# Fitting a nanobody to a lipoate–protein ligase

The surface this nanobody covered was built mostly from helices, with a bit of strand and loop at the margins. It mixed a small hydrophobic patch with acidic, basic and neutral polar side chains. It belonged to our target, a lipoate–protein ligase from Candidatus Heimdallarchaeota archaeon, possibly represented here by a single domain.

Target sequence: MKMKKATHRTQKGLIEVELNLENNKISALKITGDFFIYPEEALEIIEQELLNFEIEEEQLKNKIDEIYKQQQISTPGISIDDWVTVILKAVNL

Starting nanobody: QVQLQESGGGLVQAGGSLRLSCAVSGITVSKYSMYWYRQAPGKQRELVAIILTSGSTDYADSAKGRFTISRDNTKNTVYLQMDNLKPEDTAVYYCNARKGIRRYWGQGTQVTVSS

Predicted starting complex, target first:
């Protein structure tokens, strides 16, 4: 089954996500695009930490915010709402 | 009971504009992510626009630059402003509200764009 794919333009970049759902939970997630992210491993951590996470706007926002704080992630021009938007866009395709 | 009632569809010439409304009762629109979908005859339903509870928006590629989703919380209503309409925009347009596994659909409103 082909993964759902969406893109979202941010203030300073473009986020692309591909994902699959199982029982309203993310079963696979791949993030690509044109943006700066620090530290280098942050993207893989986000991908891993959102696996098996239930799709709900506020819960996703809180989870991503937690990951940002724990890993001291910096993404100039990309907000947590940008991540939630592109994920929900892909989910609702 | 939750109801989503679309209105504002109709027949319009290419290049024209329409504003769709989705009046919502039974839930508070500001607490739900809201969507517009469309379905043309013989085609799969496709996402057109999204507005999150935060107010963040995005659009399908076919709609970017021509369509604008918005929300009026005092009227509990979501809108889709459609400008520079093309014949390929002809479809039934559906409003949708989602919060987790809860998902509600309207009945749809027909938009027909003549060349």
């Amino acid at each position: 089954m082909k993964m759902k794919k969406a893109t979202h333009r941010t203030q300073k970049g473009l986020i692309e996500v591909e994902l699959n759902l199982e029982n309203n939970k993310i079963s696979a997630l791949k993030i690509t695009g044109d943006f700066f992210i620090y530290p280098e491993e942050a993207l893989e951590i986000i991908e891993q930490e959102l696996l098996n996470f239930e799709i709900e706007e506020e819960q996703l926002k809180n989870k991503i915010d937690e990951i940002y704080k724990q890993q001291q992630i910096s993404t100039p021009g990309i907000s947590i709402d940008d991540w939630v938007t592109v994920i929900l866009k892909a989910v609702n395709l | 009971q939750v109801q989503l009632q679309e209105s504002g569809g109709g027949l319009v010439q290419a290049g024209g504009s329409l504003r769709l409304s989705c009046a919502v009762s039974g839930i508070t629109v500001s607490k739900y992510s809201m969507y517009w979908y469309r379905q043309a005859p013989g085609k799969q339903r496709e996402l057109v626009a999204i507005i999150l509870t935060s107010g963040s928006t995005d659009y399908a590629d076919s709609a970017k630059g021509r369509f604008t989703i918005s929300r009026d919380n005092t009227k509990n209503t979501v809108y889709l402003q459609m400008d520079n309409l093309k014949p390929e925009d002809t479809a039934v347009y559906y409003c949708n509200a989602r919060k987790g596994i809860r998902r509600y659909w309207g009945q749809g409103t027909q938009v027909t764009v003549s060349s």

Every structure and outcome below came from a computed prediction of the interface, not from a measurement. Numbering runs sequentially along each chain and follows no antibody scheme.

At the start, the nanobody's second binding loop, CDR2, laid I50 and L52 against the target's V84, T85 and L88. Nearby, T53 hydrogen-bonded to target E57, and D58 engaged target H8 and K89. The nanobody's Y35 and Y37 met target N92. Each round mutated the best design so far, called the template.

## 1. I101N

Change: I101N. Predicted effect on the binder's hold on the target: tighter.

In CDR3, isoleucine had simply rested against target N24. Asparagine kept that contact and added hydrogen bonds to target N24 and E54, so an amide probably suited these polar neighbours better. I101N entered the template.

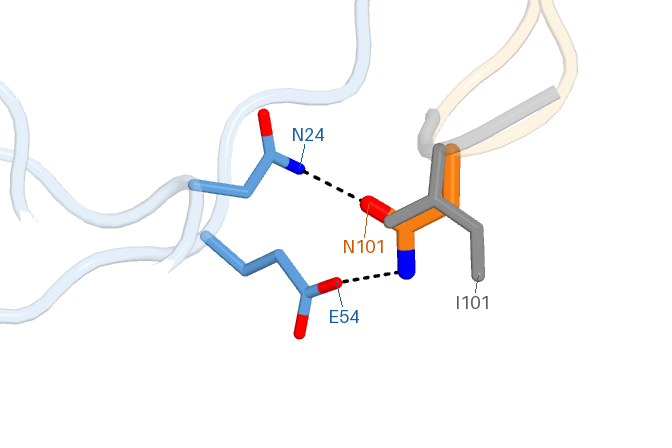
I101N beside target N24 and E54, with the old side chain in gray, the new one in orange and target residues in blue. Each close-up shows one of several predicted models, with close polar atoms joined by dashes; the text counts only contacts that most of the models share.

## 2. T53Y

Consequence of T53Y: greatly weakened binding in the prediction.

This CDR2 threonine had hydrogen-bonded to target E57 through both backbone and side chain. The variant could not be placed reliably on the target, perhaps because tyrosine was too bulky for such a close fit. The template kept T53.

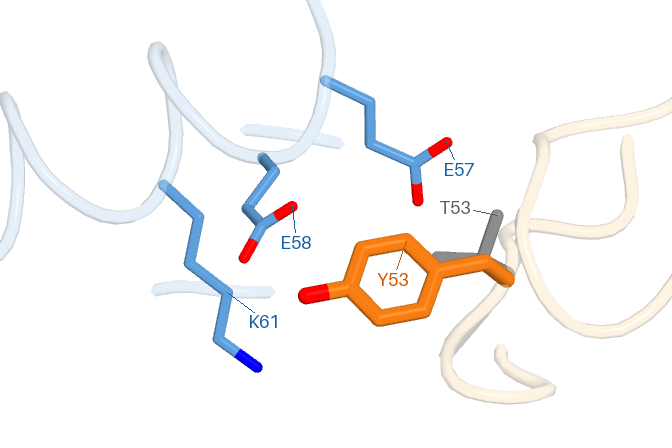
T53Y with target E57, E58 and K61.

## 3. S33T

With S33T, binding to the target held about steady, per the model.

Serine in CDR1 had only grazed target E57, whereas threonine hydrogen-bonded to it. Elsewhere, the nanobody gained contacts with target D81 and K89, but Y37 lost a hydrogen bond and L52 slipped off target T85 and L88. The gains and losses may have cancelled, and the template was unchanged.

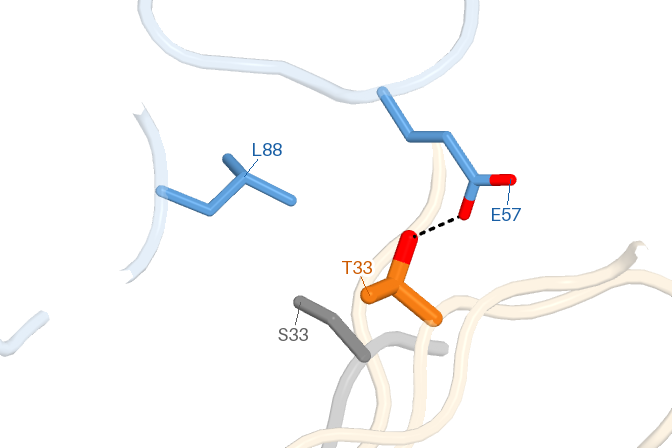
S33T with target E57 and L88.

## 4. S56G and G100R

Change: S56G with G100R. Predicted effect on the binder's hold: far looser.

Both S56 in CDR2 and G100 in CDR3 had made only glancing contact, yet no dependable complex emerged. The new glycine may have loosened one loop, or arginine may have crowded the other, but the contacts did not settle it. Neither mutation was kept.

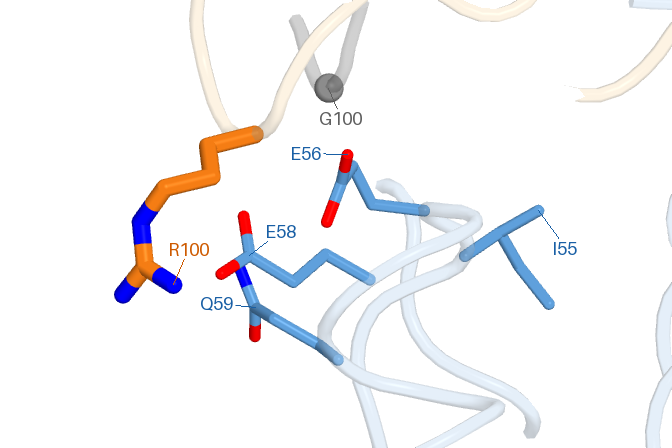
G100R with target I55, E56, E58 and Q59.

## 5. S54H

Consequence of S54H: essentially preserved binding, as modelled.

Serine in CDR2 had brushed target E57 and D81. Histidine hydrogen-bonded to the first and leaned on the second, but those extra contacts brought no clear benefit. The template retained serine.

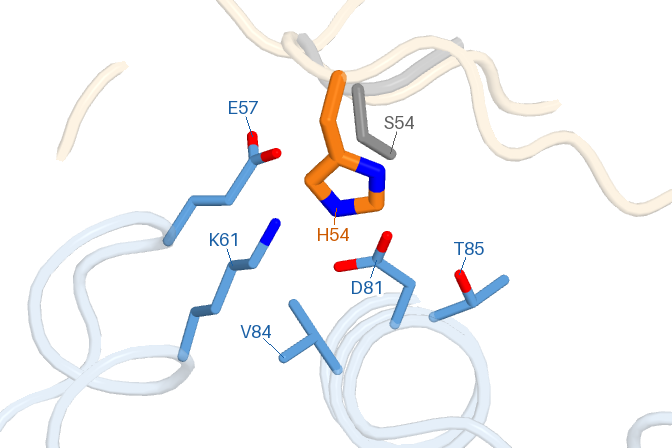
S54H with target E57, K61, D81, V84 and T85.

## 6. L52D

When L52D was tried, predicted binding dropped sharply.

Leucine had nestled among target E57, V84, T85 and L88. Aspartate would put a negative charge against a partly hydrophobic patch and beside a glutamate, a likely reason that no convincing bound arrangement was found. Leucine stayed.

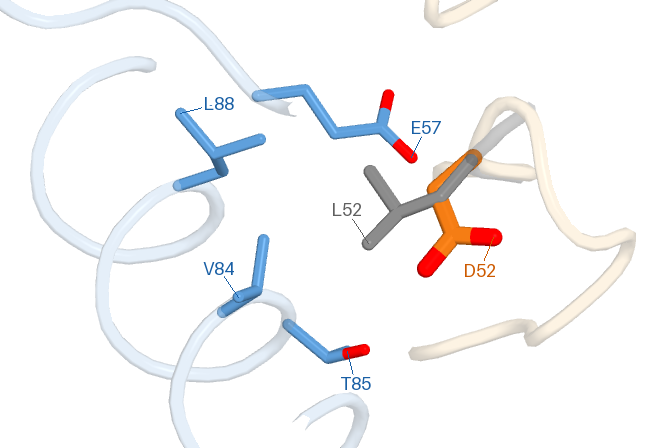
L52D laid onto the earlier design's pose, with target E57, V84, T85 and L88.

## 7. S33T and T57Y

Change: S33T with T57Y. Modelled effect on the binder's hold: tighter.

T33 again hydrogen-bonded to target E57, while the new CDR2 tyrosine only skimmed target H8 and T85, as threonine had. The nanobody also gained contacts with target D81 and I55, although Y35 let go of target N92 and L47 of target L93.

Since S33T alone had been neutral, the tyrosine presumably contributed, by itself or in combination, though its own contacts did not show how. Both mutations joined the template.

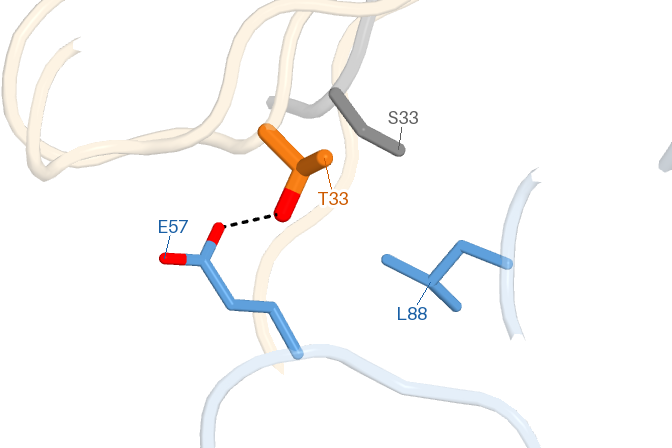
S33T, one of this round's mutations, with target E57 and L88.

## 8. S54R and R98N

Consequence of S54R with R98N: strengthened binding in the prediction.

Arginine at position 54 replaced a hydrogen bond to target D81 with a salt bridge, despite lying near the target's positive K61. In CDR3, N98 gave up arginine's hydrogen bond to the backbone of target I55 and most of its contact with target E56. The nanobody's Y35, Y37 and L47 gained contacts around target N92 and L93.

The salt bridge was a plausible source of the gain, but neither mutation was tested alone. Both were carried forward.

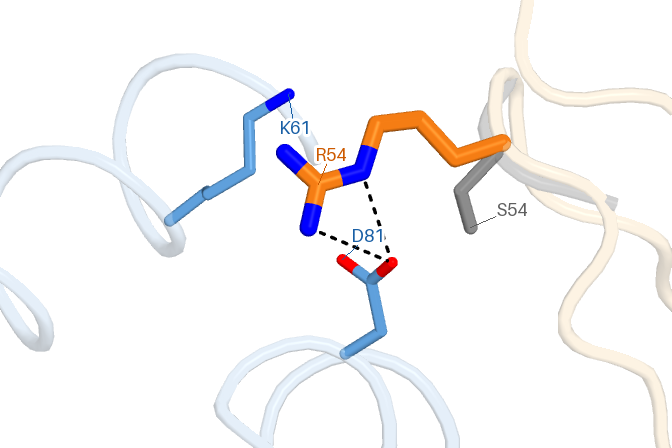
S54R with target K61 and D81.

## 9. Y59W and N98L

With Y59W and N98L together, binding fell steeply, per the model.

Tryptophan in CDR2 kept the backbone hydrogen bond to target K89, while leucine lost asparagine's faint contact with target E56. New salt bridges formed elsewhere, but the template's bridge from K99 to target E58 disappeared, as did Y37's packing against target N92. Those losses may have outweighed the gains. The pair was dropped.

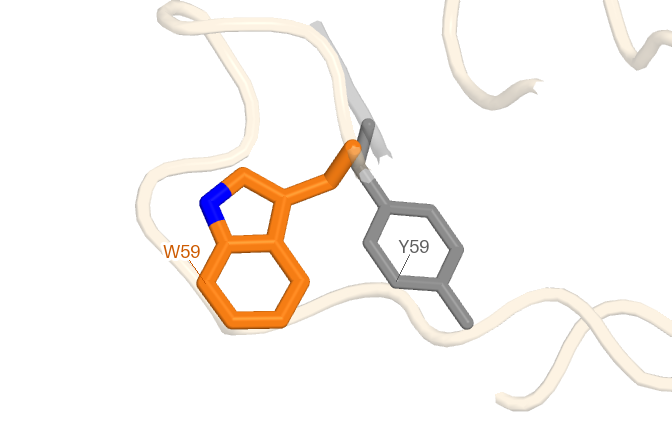
Y59W, with no target residue near enough to be drawn.

## 10. I50L

Change: I50L. Predicted effect on the binder's hold: neither tighter nor looser.

Leucine sat against target L88 just as isoleucine had, suggesting that either shape could supply this hydrophobic contact. The template kept I50.

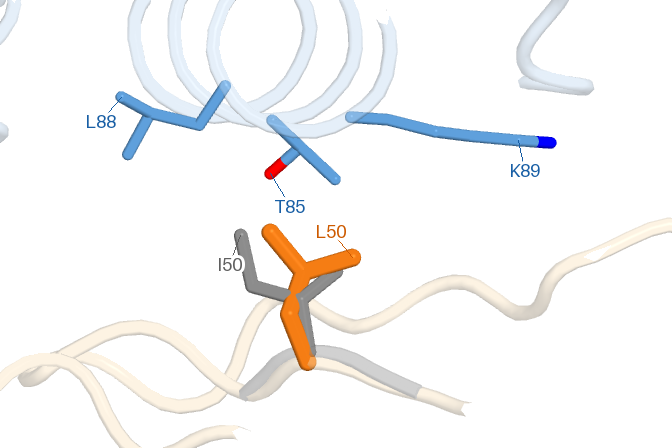
I50L with target T85, L88 and K89.

## 11. L52N and G100N

Consequence of L52N with G100N: much weaker predicted binding.

In the template, L52 touched target E57, D81, V84 and T85, and the backbone of G100 hydrogen-bonded to target E56. The variant had no trustworthy placement. Losing leucine's hydrophobic surface or glycine's backbone freedom could each have been responsible, and neither mutation was adopted.

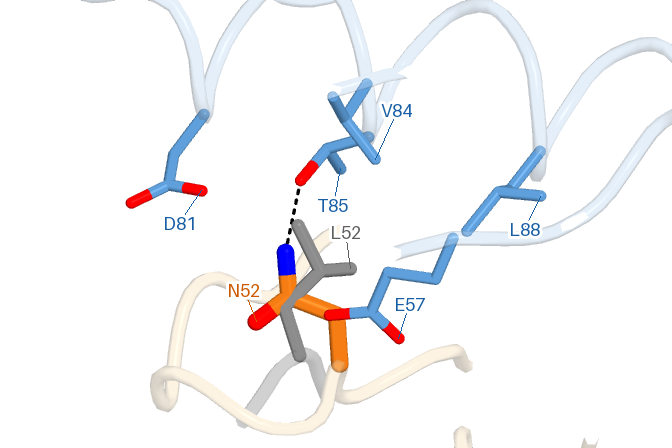
L52N with target E57, D81, V84, T85 and L88.

## 12. L52N and Y59S

When L52N was tried with Y59S, modelled binding dropped a long way.

Asparagine still touched target E57 and hydrogen-bonded to target D81, but no longer covered the target's V84 and T85. S59 preserved the backbone bond to target K89, while K99 lost its salt bridge. A polar contact seemed a poor trade for leucine's packing, though Y59S may have shared the blame. The template stood.

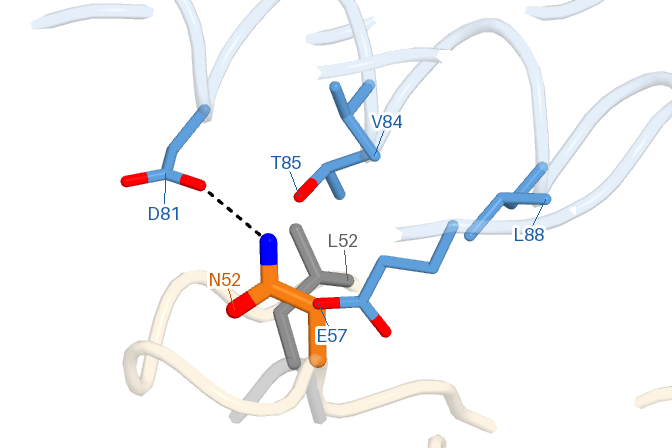
L52N amid target E57, D81, V84, T85 and L88.

## 13. L52F

Change: L52F. Expected effect on the binder's hold: far looser.

Phenylalanine kept the position hydrophobic, yet the variant found no reliable seat on the target. The space leucine had filled beside target V84 and T85 probably could not take a larger, rigid ring. L52 remained.

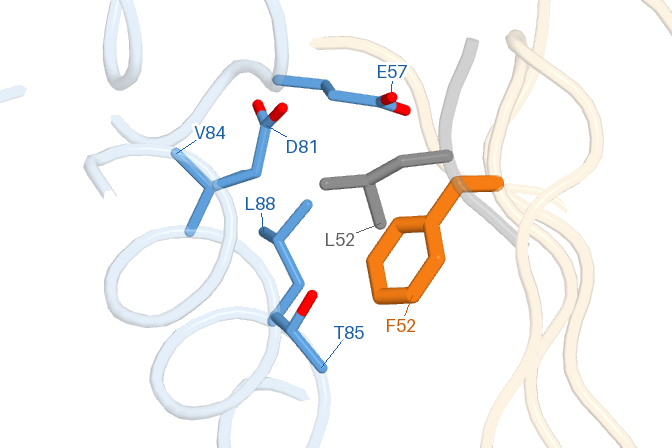
L52F with target E57, D81, V84, T85 and L88.

## 14. Y35H and L52N

Consequence of Y35H with L52N: severely weakened binding, as computed.

Y35 in CDR1 had rested against target N92, so this pair disturbed separate packing sites, and the resulting complex was too uncertain to read. The outcome matched the other replacements of L52, leaving histidine's part unknown. Both mutations were discarded.

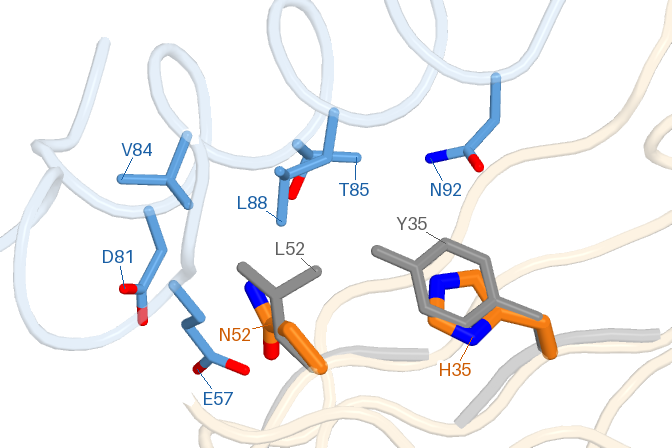
L52N and Y35H laid onto the earlier design's pose, with target E57, D81, V84, T85, L88 and N92.

## 15. I50V and Y57E

With I50V and Y57E, binding to the target dropped, per the model.

The shorter valine lost isoleucine's contact with target L88 and scarcely reached target T85. The nanobody's new glutamate, like the tyrosine before it, only grazed target H8 and T85. Lost packing was a reasonable explanation, but removing the tyrosine could also have mattered. Neither mutation was retained.

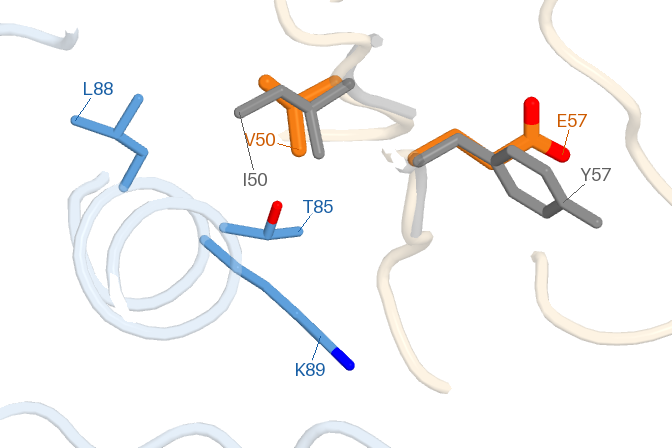
I50V and Y57E with target T85, L88 and K89.

## 16. Y35Q and T53L

Change: Y35Q with T53L. Predicted effect on the binder's hold: much looser.

Glutamine still lay against target N92. Leucine touched target E57 and E58 and kept the backbone hydrogen bond to the former, but had no hydroxyl to make the side-chain bond. The links from S56 to target T85 and from K99 to target E58 also vanished. These polar losses probably hurt, though the mutations' effects could not be separated. The template was unchanged.

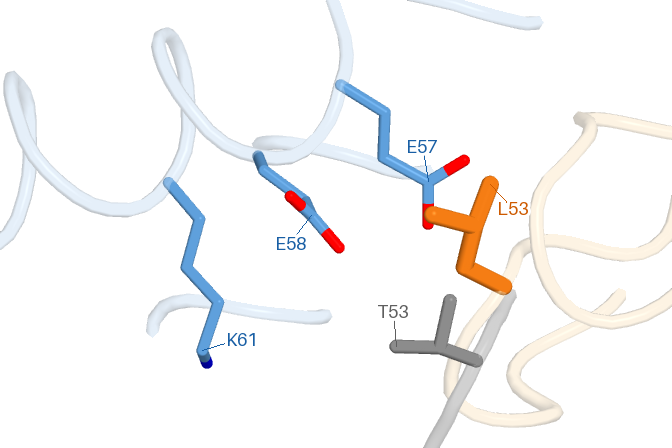
T53L with target E57, E58 and K61.

## 17. L52F and T53N

Consequence of L52F with T53N: greatly weakened binding in the model.

The pair altered both leucine's packing site and threonine's grip on target E57, and no credible complex resulted. L52F had already been very costly alone, so this said little about T53N. Neither was kept.

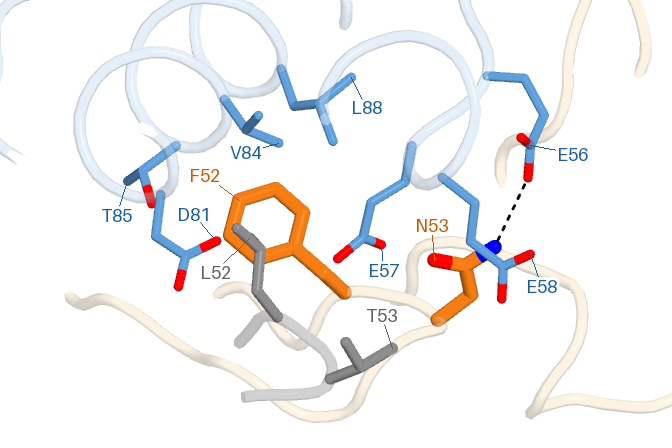
L52F and T53N with target E56, E57, E58, D81, V84, T85 and L88.

## 18. K99T

When K99T was tried, predicted binding fell sharply.

This CDR3 lysine had formed a salt bridge with target E58. Short, uncharged threonine made no lasting contact, and neighbouring G100 lost its backbone bond to target E56. As a lone mutation, it gave the clearest evidence that the lysine mattered, perhaps by holding the loop against this acidic stretch. K99 stayed.

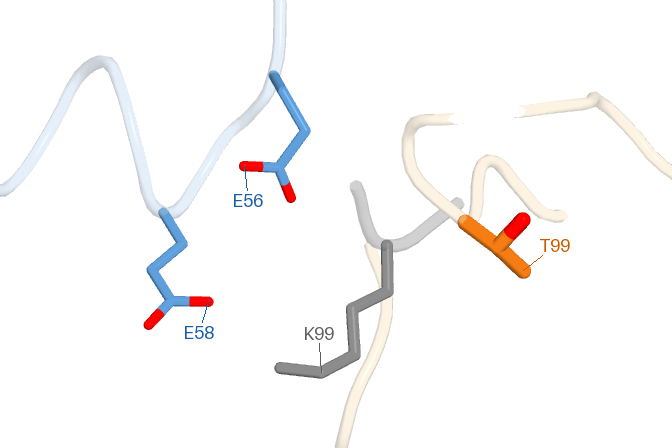
K99T with target E56 and E58.

## What this target wants

The best design was the template from round 8, carrying S33T, S54R, T57Y, R98N and I101N. It was predicted to bind far better than the starting nanobody, and its interface was modelled with confidence.

Final nanobody: QVQLQESGGGLVQAGGSLRLSCAVSGITVSKYTMYWYRQAPGKQRELVAIILTRGSYDYADSAKGRFTISRDNTKNTVYLQMDNLKPEDTAVYYCNANKGNRRYWGQGTQVTVSS

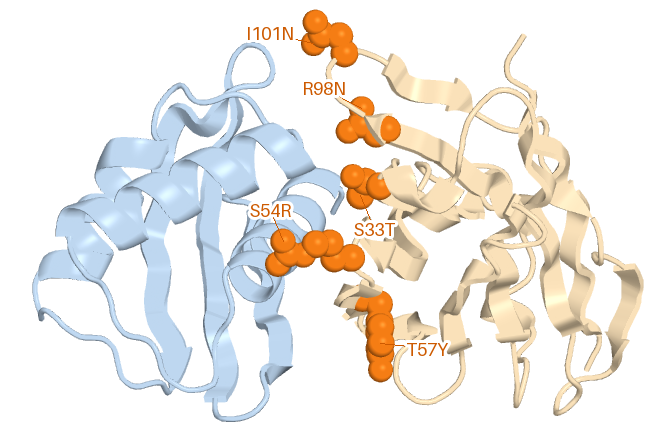
The final complex, with the target in pale blue, the nanobody in pale orange and side chains that differ from the start as orange spheres.

The predictions favored a closely fitted aliphatic centre in CDR2: leucine at 52 against target V84 and T85, and isoleucine or leucine at 50 against target L88. Around it, they favored partners for the target's acids. Threonines at 33 and 53 hydrogen-bonded to target E57, R54 paired with target D81, K99 paired with target E58, and the backbone of G100 met target E56.

The rest of the interface included S56 on target T85, D58 and Y59 around target H8 and K89, and Y35, Y37 and L47 around target N92, though none of these was tested alone. The nanobody's Y57 and N101 arrived with predicted gains but had no firm target contacts in the final complex.

The predictions argued against charged, polar or aromatic replacements at 52, bulky side chains at 53, and giving up the lysine at 99. Extra hydrogen bonds alone did not ensure a gain. The favored designs added polar contacts while leaving L52 and T53 in place.